# Designing a minibinder against ribosomal protein L29

The target is the 50S ribosomal protein L29, from a viral metagenome.

Target sequence: MTTNNAEDIIKLSKADKLKILKELIDQTRASIHTGLLKERFWRRKAISDGRPAEMMLAQQGADIKKQVEWLGFLEEIAKEPEGKE

Starting design, a 94-residue minibinder: SYKALAETYEEISEQLKNHPKIEQLRAKNTAIDVIEMLEIQKEKGTLTKEDLEGIKKIFEIALKTLEGKDEKLVKEVEKNLKIVEEMIKEKENN

Co-folded model of the target and the binder:
């Protein structure tokens, strides 16, 4: 059940929205760096141990892909000069 | 298998084209890890031709990313790529 309260809760100044967007971009970049370290861990295990670690490596690759896609979306939104909120 | 590793590496490397610093860091990490493990695995004799083709593909993609950015690592990758190519030829000639 939706009400008008969702609009009231989400109302933020334009400056606050830009600040939040910048923070999300920074957090996403940090998550990608963490994912790259995890990828090194699983790559080394997959080379030495084979199949179970290969599955973990593939999952880590998928997670990195999701984060890169999310980053691309955030960066696209950050380029919108028309004030879409 | 190195075939699976090469496929994942290539796919994600393509997604990182718009983020070159991240792409470069990933390429450095991957090249270093694969060079180290190649040294270990060639002594074991467990690398198949398919594995070696996967390693070759990883090195070729990494060279494209790292060219002009890390010349010492580029030279080391090129050296190991030659070794991999010789190992592939040995398996074809058995």
């Amino acid at each position: 059940m939706t009400t008008n309260n969702a609009e009231d809760i989400i109302k933020l100044s334009k400056a606050d929205k830009l600040k939040i967007l910048k923070e999300l971009i920074d957090q996403t970049r940090a998550s990608i760096h963490t994912g790259l370290l995890k990828e090194r861990f699983w790559r080394r295990k997959a080379i030495s141990d084979g199949r179970p670690a290969e599955m973990m490596l593939a999952q880590q690759g998928a997670d990195i892909k999701k984060q890169v896609e999310w980053l691309g979306f955030l960066e696209e939104i950050a380029k919108e000069p028309e004030g879409k909120e | 298998s190195y075939k699976a590793l090469a496929e994942t590496y290539e796919e994600i490397s393509e997604q990182l084209k718009n983020h070159p610093k991240i792409e470069q860091l990933r390429a450095k990490n991957t090249a270093i890890d694969v060079i180290e493990m190649l040294e270990i695995q060639k002594e074991k004799g467990t690398l198949t031709k398919e594995d070696l083709e996967g390693i070759k593909k990883i090195f070729e993609i990494a060279l494209k990313t790292l060219e002009g950015k890390d010349e010492k690592l580029v030279k080391e990758v090129e050296k190991n790529l030659k070794i991999v190519e010789e190992m592939i030829k040995e398996k074809e000639n058995n």

Every structure and every effect on binding described here was computed by a prediction model, so treat them as reasonable guesses, not measurements.

## 1. L5Y

The first design swapped L5, in the binder's helix 1, for tyrosine. It ranked worse than the starting design, which stayed the parent. L5 had packed against the target's I47 and L57. Y5 kept L57 but lost I47, turning instead to the target's E39 and R43, with a hydrogen bond to each. Tyrosine is larger and more polar than leucine, and the new polar contacts probably didn't make up for a poorer fit among the greasy residues.

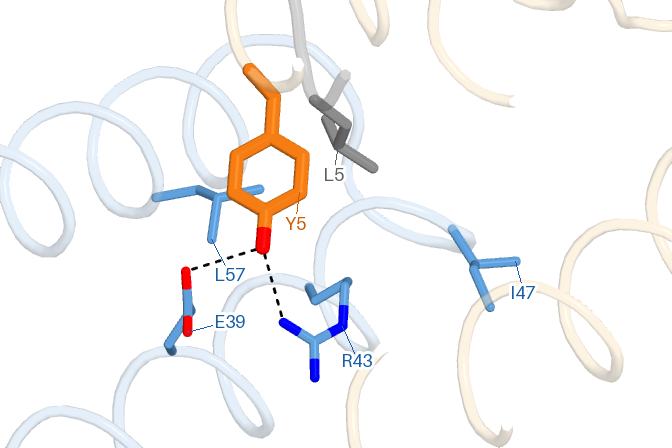
L5Y, with the old side chain in gray, the new one in orange and the target's E39, R43, I47 and L57 in blue. Each close-up shows one of several predicted models, with close polar atoms joined by dashes; the discussion ignores those that don't recur across predictions.

## 2. V34H

Next, V34 in the binder's helix 2 became histidine. Predicted binding was about the same, so the parent didn't change. V34 had only grazed the target's R43, while H34 settled against it. The extra contact seems to have bought little, perhaps because histidine, which can itself carry a positive charge, is not an obvious partner for arginine.

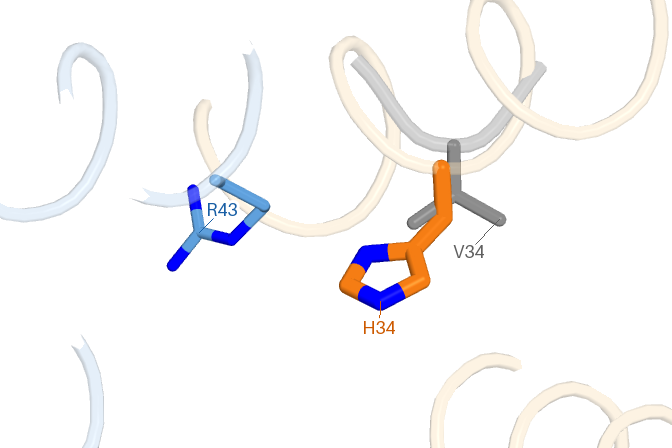
V34H beside the target's R43.

## 3. D33E

This design swapped D33, in helix 2, for glutamate. It came out far behind in the prediction, and D33 stayed. In the parent, D33 formed salt bridges with three target arginines, R40, R43 and R44. With E33 the model gave no placement it could trust, so there are no new contacts to compare. Both side chains are acidic, but glutamate is longer. The likely lesson is that charge alone isn't enough here, and that length matters too.

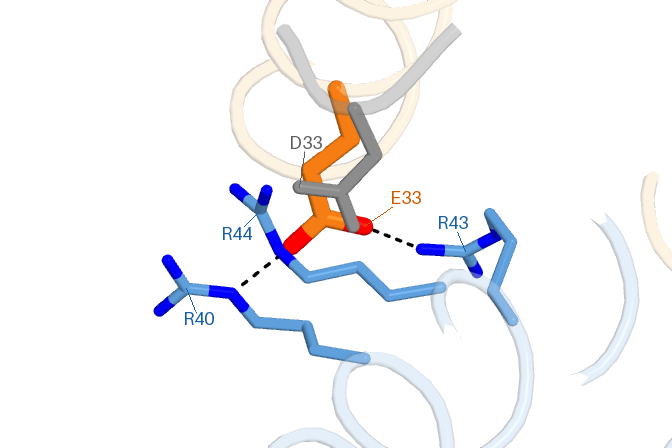
D33E near the target's R40, R43 and R44.

## 4. L38F

Here L38, also in helix 2, became phenylalanine. The design was more likely to bind, by the model, and became the new parent. Neither L38 nor F38 held a steady contact with the target, so any benefit has to be indirect. Elsewhere, the binder's H19 and I22 picked up the target's V68, and R26 packed on E39. In exchange, E11 lost its salt bridge with K65, and H19 lost L71 and its hydrogen bond to E75. This mixed exchange doesn't clearly explain the gain.

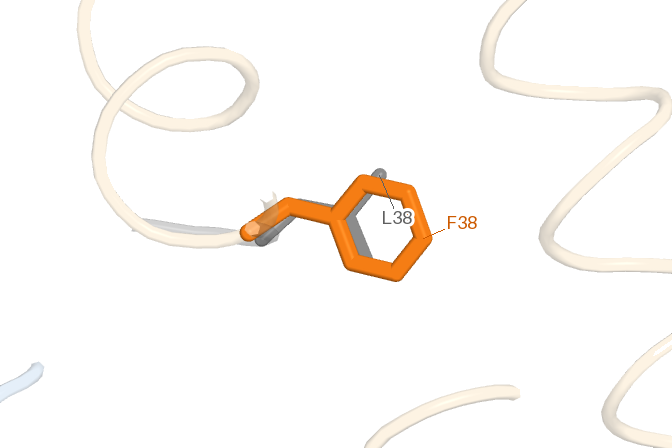
L38F, with no target residue close enough to be drawn.

## 5. E23Y

With F38 now in the parent, E23 in helix 2 was swapped for tyrosine. Predicted binding was weaker, and the swap was dropped. Neither side chain had a steady contact with the target, and no other contact changed. The contacts leave this result unexplained.

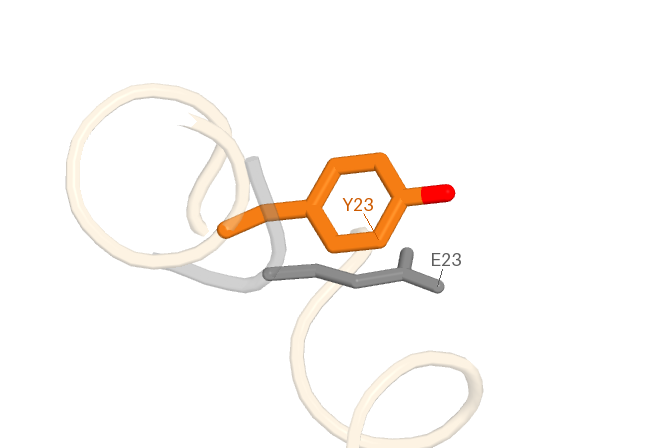
E23Y, with no target residue close enough to be drawn.

## 6. K21N

K21, near the start of helix 2, became asparagine. The swap was expected to hurt, and the parent kept its lysine. Residue 21 didn't touch the target steadily in either version. The one change elsewhere looked favorable: the binder's H19 regained a hydrogen bond to the target's E75. That bond evidently wasn't enough to lift the design, and the contacts don't show what held it back.

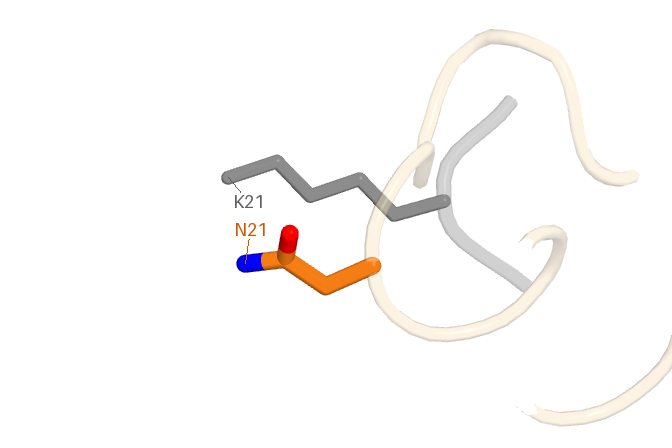
K21N, with no target residue close enough to be drawn.

## 7. A4L

This design put leucine in place of A4 in helix 1. It ranked worse than the parent and was not carried forward. A4 had only brushed the target's E54, whereas L4 packed against it. H19 also gained a hydrogen bond to E75, while I22 lost its contact with V68. More contact at residue 4 didn't help, perhaps because a bulky, greasy side chain gains little from an acidic neighbor.

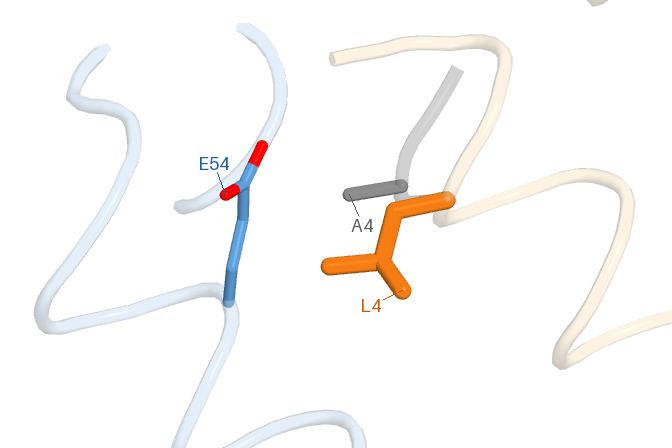
A4L beside the target's E54.

## 8. L63K

L63, in the binder's helix 3, was swapped for lysine. The prediction barely moved, and the parent stayed as it was. Neither side chain reached the target steadily, and no contact changed elsewhere. That fits a position away from the interface, where even a change from greasy to charged made little difference.

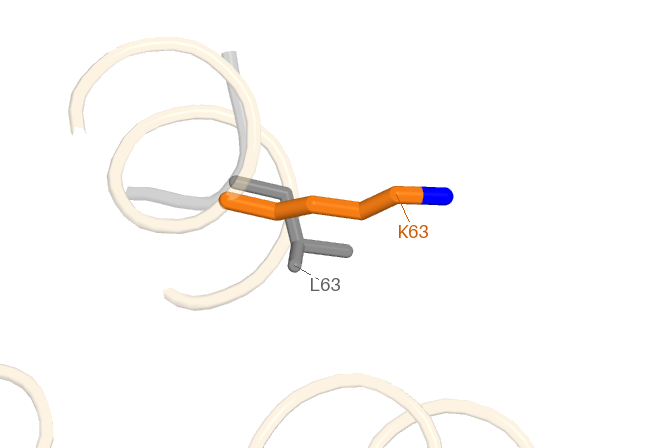
L63K, with no target residue close enough to be drawn.

## 9. L5F

Residue 5 came up again, this time with phenylalanine. The design came out far behind the parent, so leucine remained. In this parent, L5 packed on the target's I47, E54 and L57. F5 kept I47 and L57, gave up E54, and added R43 and A46. Elsewhere, H19 gained L71 and a hydrogen bond to E75, while I22 lost V68 and T30 lost its hydrogen bond to R43. Tyrosine had also ranked worse here, so the shared problem may be the size of an aromatic ring.

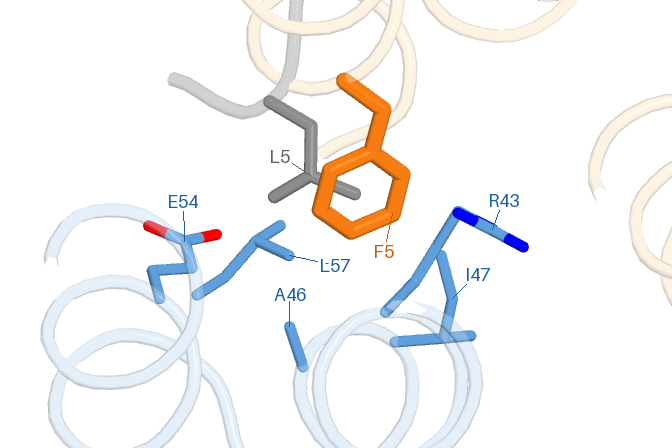
L5F among the target's R43, A46, I47, E54 and L57.

## 10. R26H

R26, in the middle of helix 2, became histidine. Predicted binding was far weaker, and arginine was kept. R26 had packed on the target's L36 and E39 and formed a salt bridge with E39. H26 still packed on L36, but had only a hydrogen bond to E39. Several contacts shifted elsewhere: E11 regained its salt bridge with K65, Q15 reached V68, and H19 moved from V68 to L71, while I22 lost V68. The shorter histidine, with a weaker hold on its positive charge, is probably a poorer match for the acidic E39.

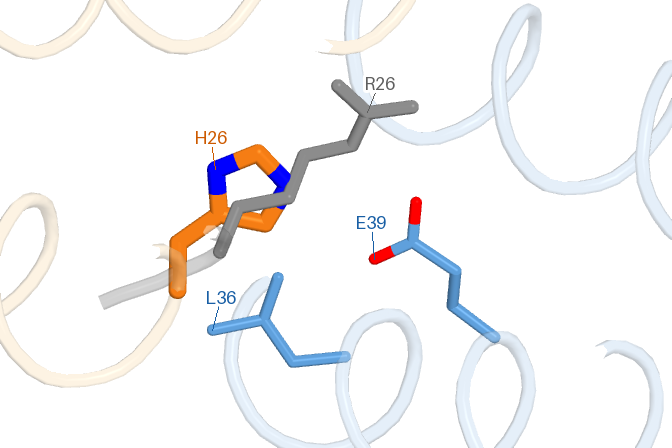
R26H beside the target's L36 and E39.

## 11. Y2I

At the start of helix 1, Y2 was swapped for isoleucine. The design was much less likely to bind, by the model, and tyrosine stayed. Y2 had packed on the target's I47, and I2 made no steady contact at all. Isoleucine is greasy enough for such a neighbor, but it is smaller and has no ring, so it may simply not reach.

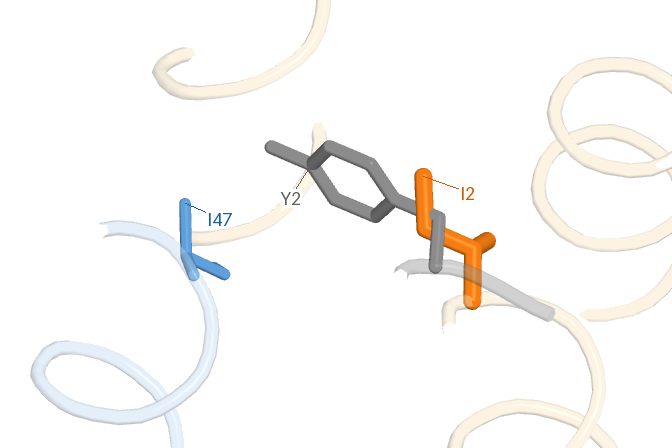
Y2I near the target's I47.

## 12. R26M

Back at residue 26, this design tried methionine. It ranked far worse, and the parent again kept R26. M26 still packed on the target's L36 and E39, and even added I64, but it lost the salt bridge with E39. Methionine is long and flexible but uncharged. Along with the histidine result, this suggests that a full positive charge facing E39 matters more than extra greasy contact.

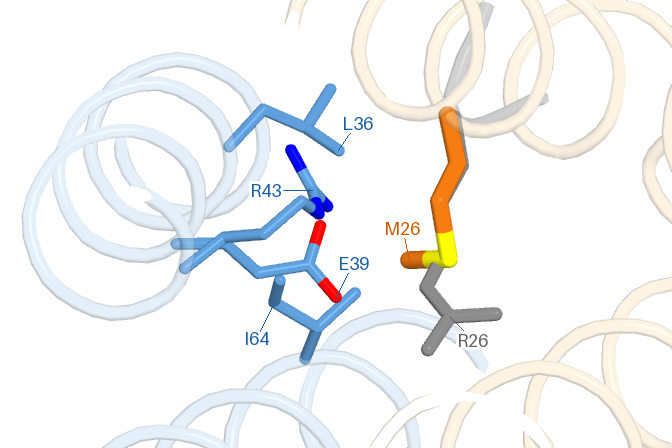
R26M near the target's L36, E39, R43 and I64.

## 13. N29L

N29, one helical turn further along helix 2, became leucine. The swap was expected to hurt badly and was left out. Both side chains packed on the target's R40. Around them, E11 regained its salt bridge with K65, and H19 traded V68 for L71 and a hydrogen bond to E75, while I22 lost V68 and R26 no longer packed on E39. Leucine may suit this spot poorly because it offers the charged R40 nothing polar.

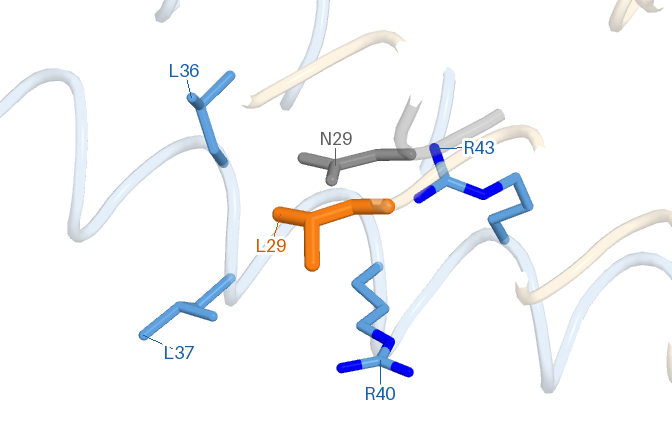
N29L near the target's L36, L37, R40 and R43.

## 14. L16W

L16, toward the end of helix 1, was swapped for tryptophan. The design fell behind the parent in the prediction, and leucine stayed. L16 had packed on the target's V68, and W16 spread over I64 and K65 as well. Meanwhile, the binder's I12 lost G61 and I22 lost I32. Tryptophan is much bulkier, and it may have gained its own contacts at its neighbors' expense.

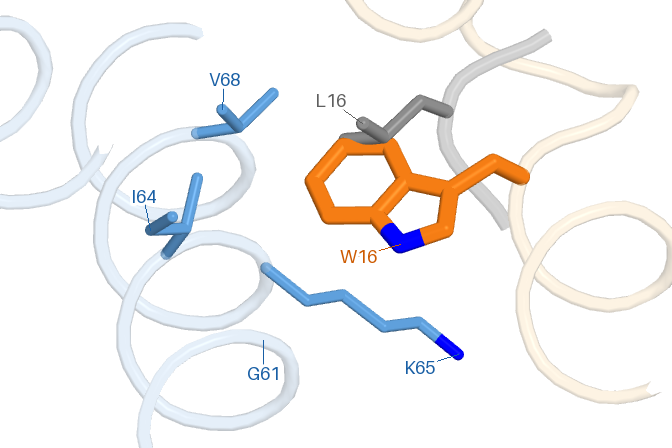
L16W among the target's G61, I64, K65 and V68.

## 15. L25Y

In helix 2, L25 became tyrosine. Predicted binding was weaker, so this swap wasn't kept either. Old and new side chains both packed on the target's L36. Elsewhere, L5 gained R43, E11 regained its salt bridge with K65, and H19 exchanged V68 for L71, while I22 lost V68. A larger side chain with a polar hydroxyl may sit less comfortably against a leucine, though the contacts alone don't settle it.

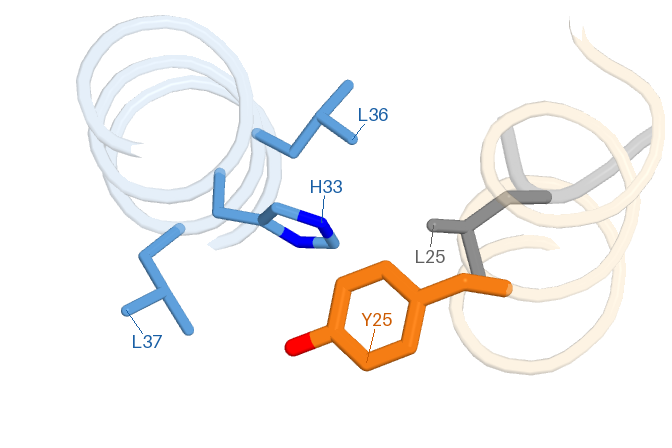
L25Y near the target's H33, L36 and L37.

## 16. T30L

The last design swapped T30, in helix 2, for leucine. It ranked better than the parent and replaced it. T30 had packed on the target's R43 and hydrogen-bonded to it. L30 kept the packing but lost the bond. Elsewhere, T8 gained L57, I12 exchanged G61 for I64, and H19 gained L71, while I22 lost V68. Leucine's larger greasy surface may be worth more here than threonine's hydrogen bond.

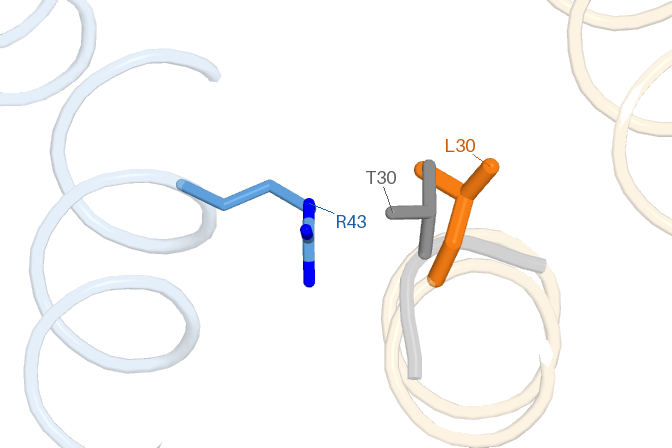
T30L beside the target's R43.

## The final design

The best design overall carries two swaps, L38F and T30L, and its predicted binding is far stronger than the starting design's.

Final design: SYKALAETYEEISEQLKNHPKIEQLRAKNLAIDVIEMFEIQKEKGTLTKEDLEGIKKIFEIALKTLEGKDEKLVKEVEKNLKIVEEMIKEKENN

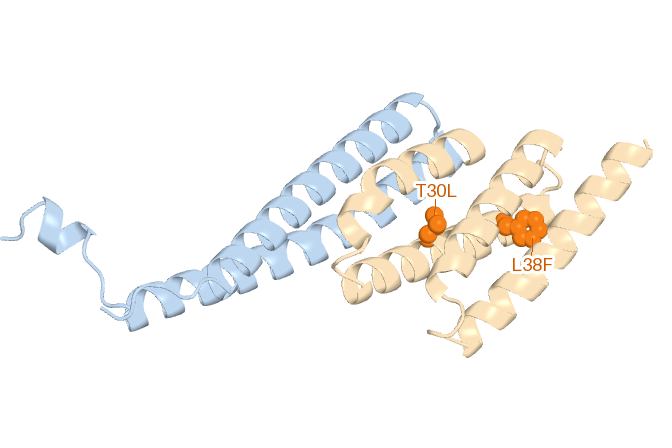
The whole final complex, with the target in pale blue, the binder in pale orange, and F38 and L30 as orange spheres.

## What this target wants from a binder

The predictions favor a binder that lays two helices on the target, with greasy and charged side chains each in their place.

On helix 1, they favor tyrosine at residue 2, against the target's I47, and leucine at residue 5, close to I47 and E54. Both aromatic swaps at residue 5 ranked worse, so a ring is best avoided there. Leucine at residue 16, against V68, also did better than bulky tryptophan, and residue 4 is better left small.

On helix 2, charge carries much of the predicted interface. Residue 26 wants arginine to pair with the target's E39, since neither histidine nor methionine could stand in. Residue 33 wants aspartate, facing R40, R43 and R44, and the longer glutamate is one to avoid. E36, never varied, is modelled in a salt bridge with R44.

Neighboring positions can have different tastes. Beside the target's arginines, asparagine was favored over leucine at residue 29, but leucine over threonine at residue 30. Leucine at residue 25 was preferred to tyrosine against L36.

Contacts aren't the whole story. Phenylalanine at residue 38 helped without touching the target, while swaps at residues 21 and 23 hurt without touching it, so those two are better left alone. Residues 34 and 63 looked tolerant of the one swap each received. Several swaps added contacts and still ranked worse, so a new contact is best judged by what it costs the rest of the interface.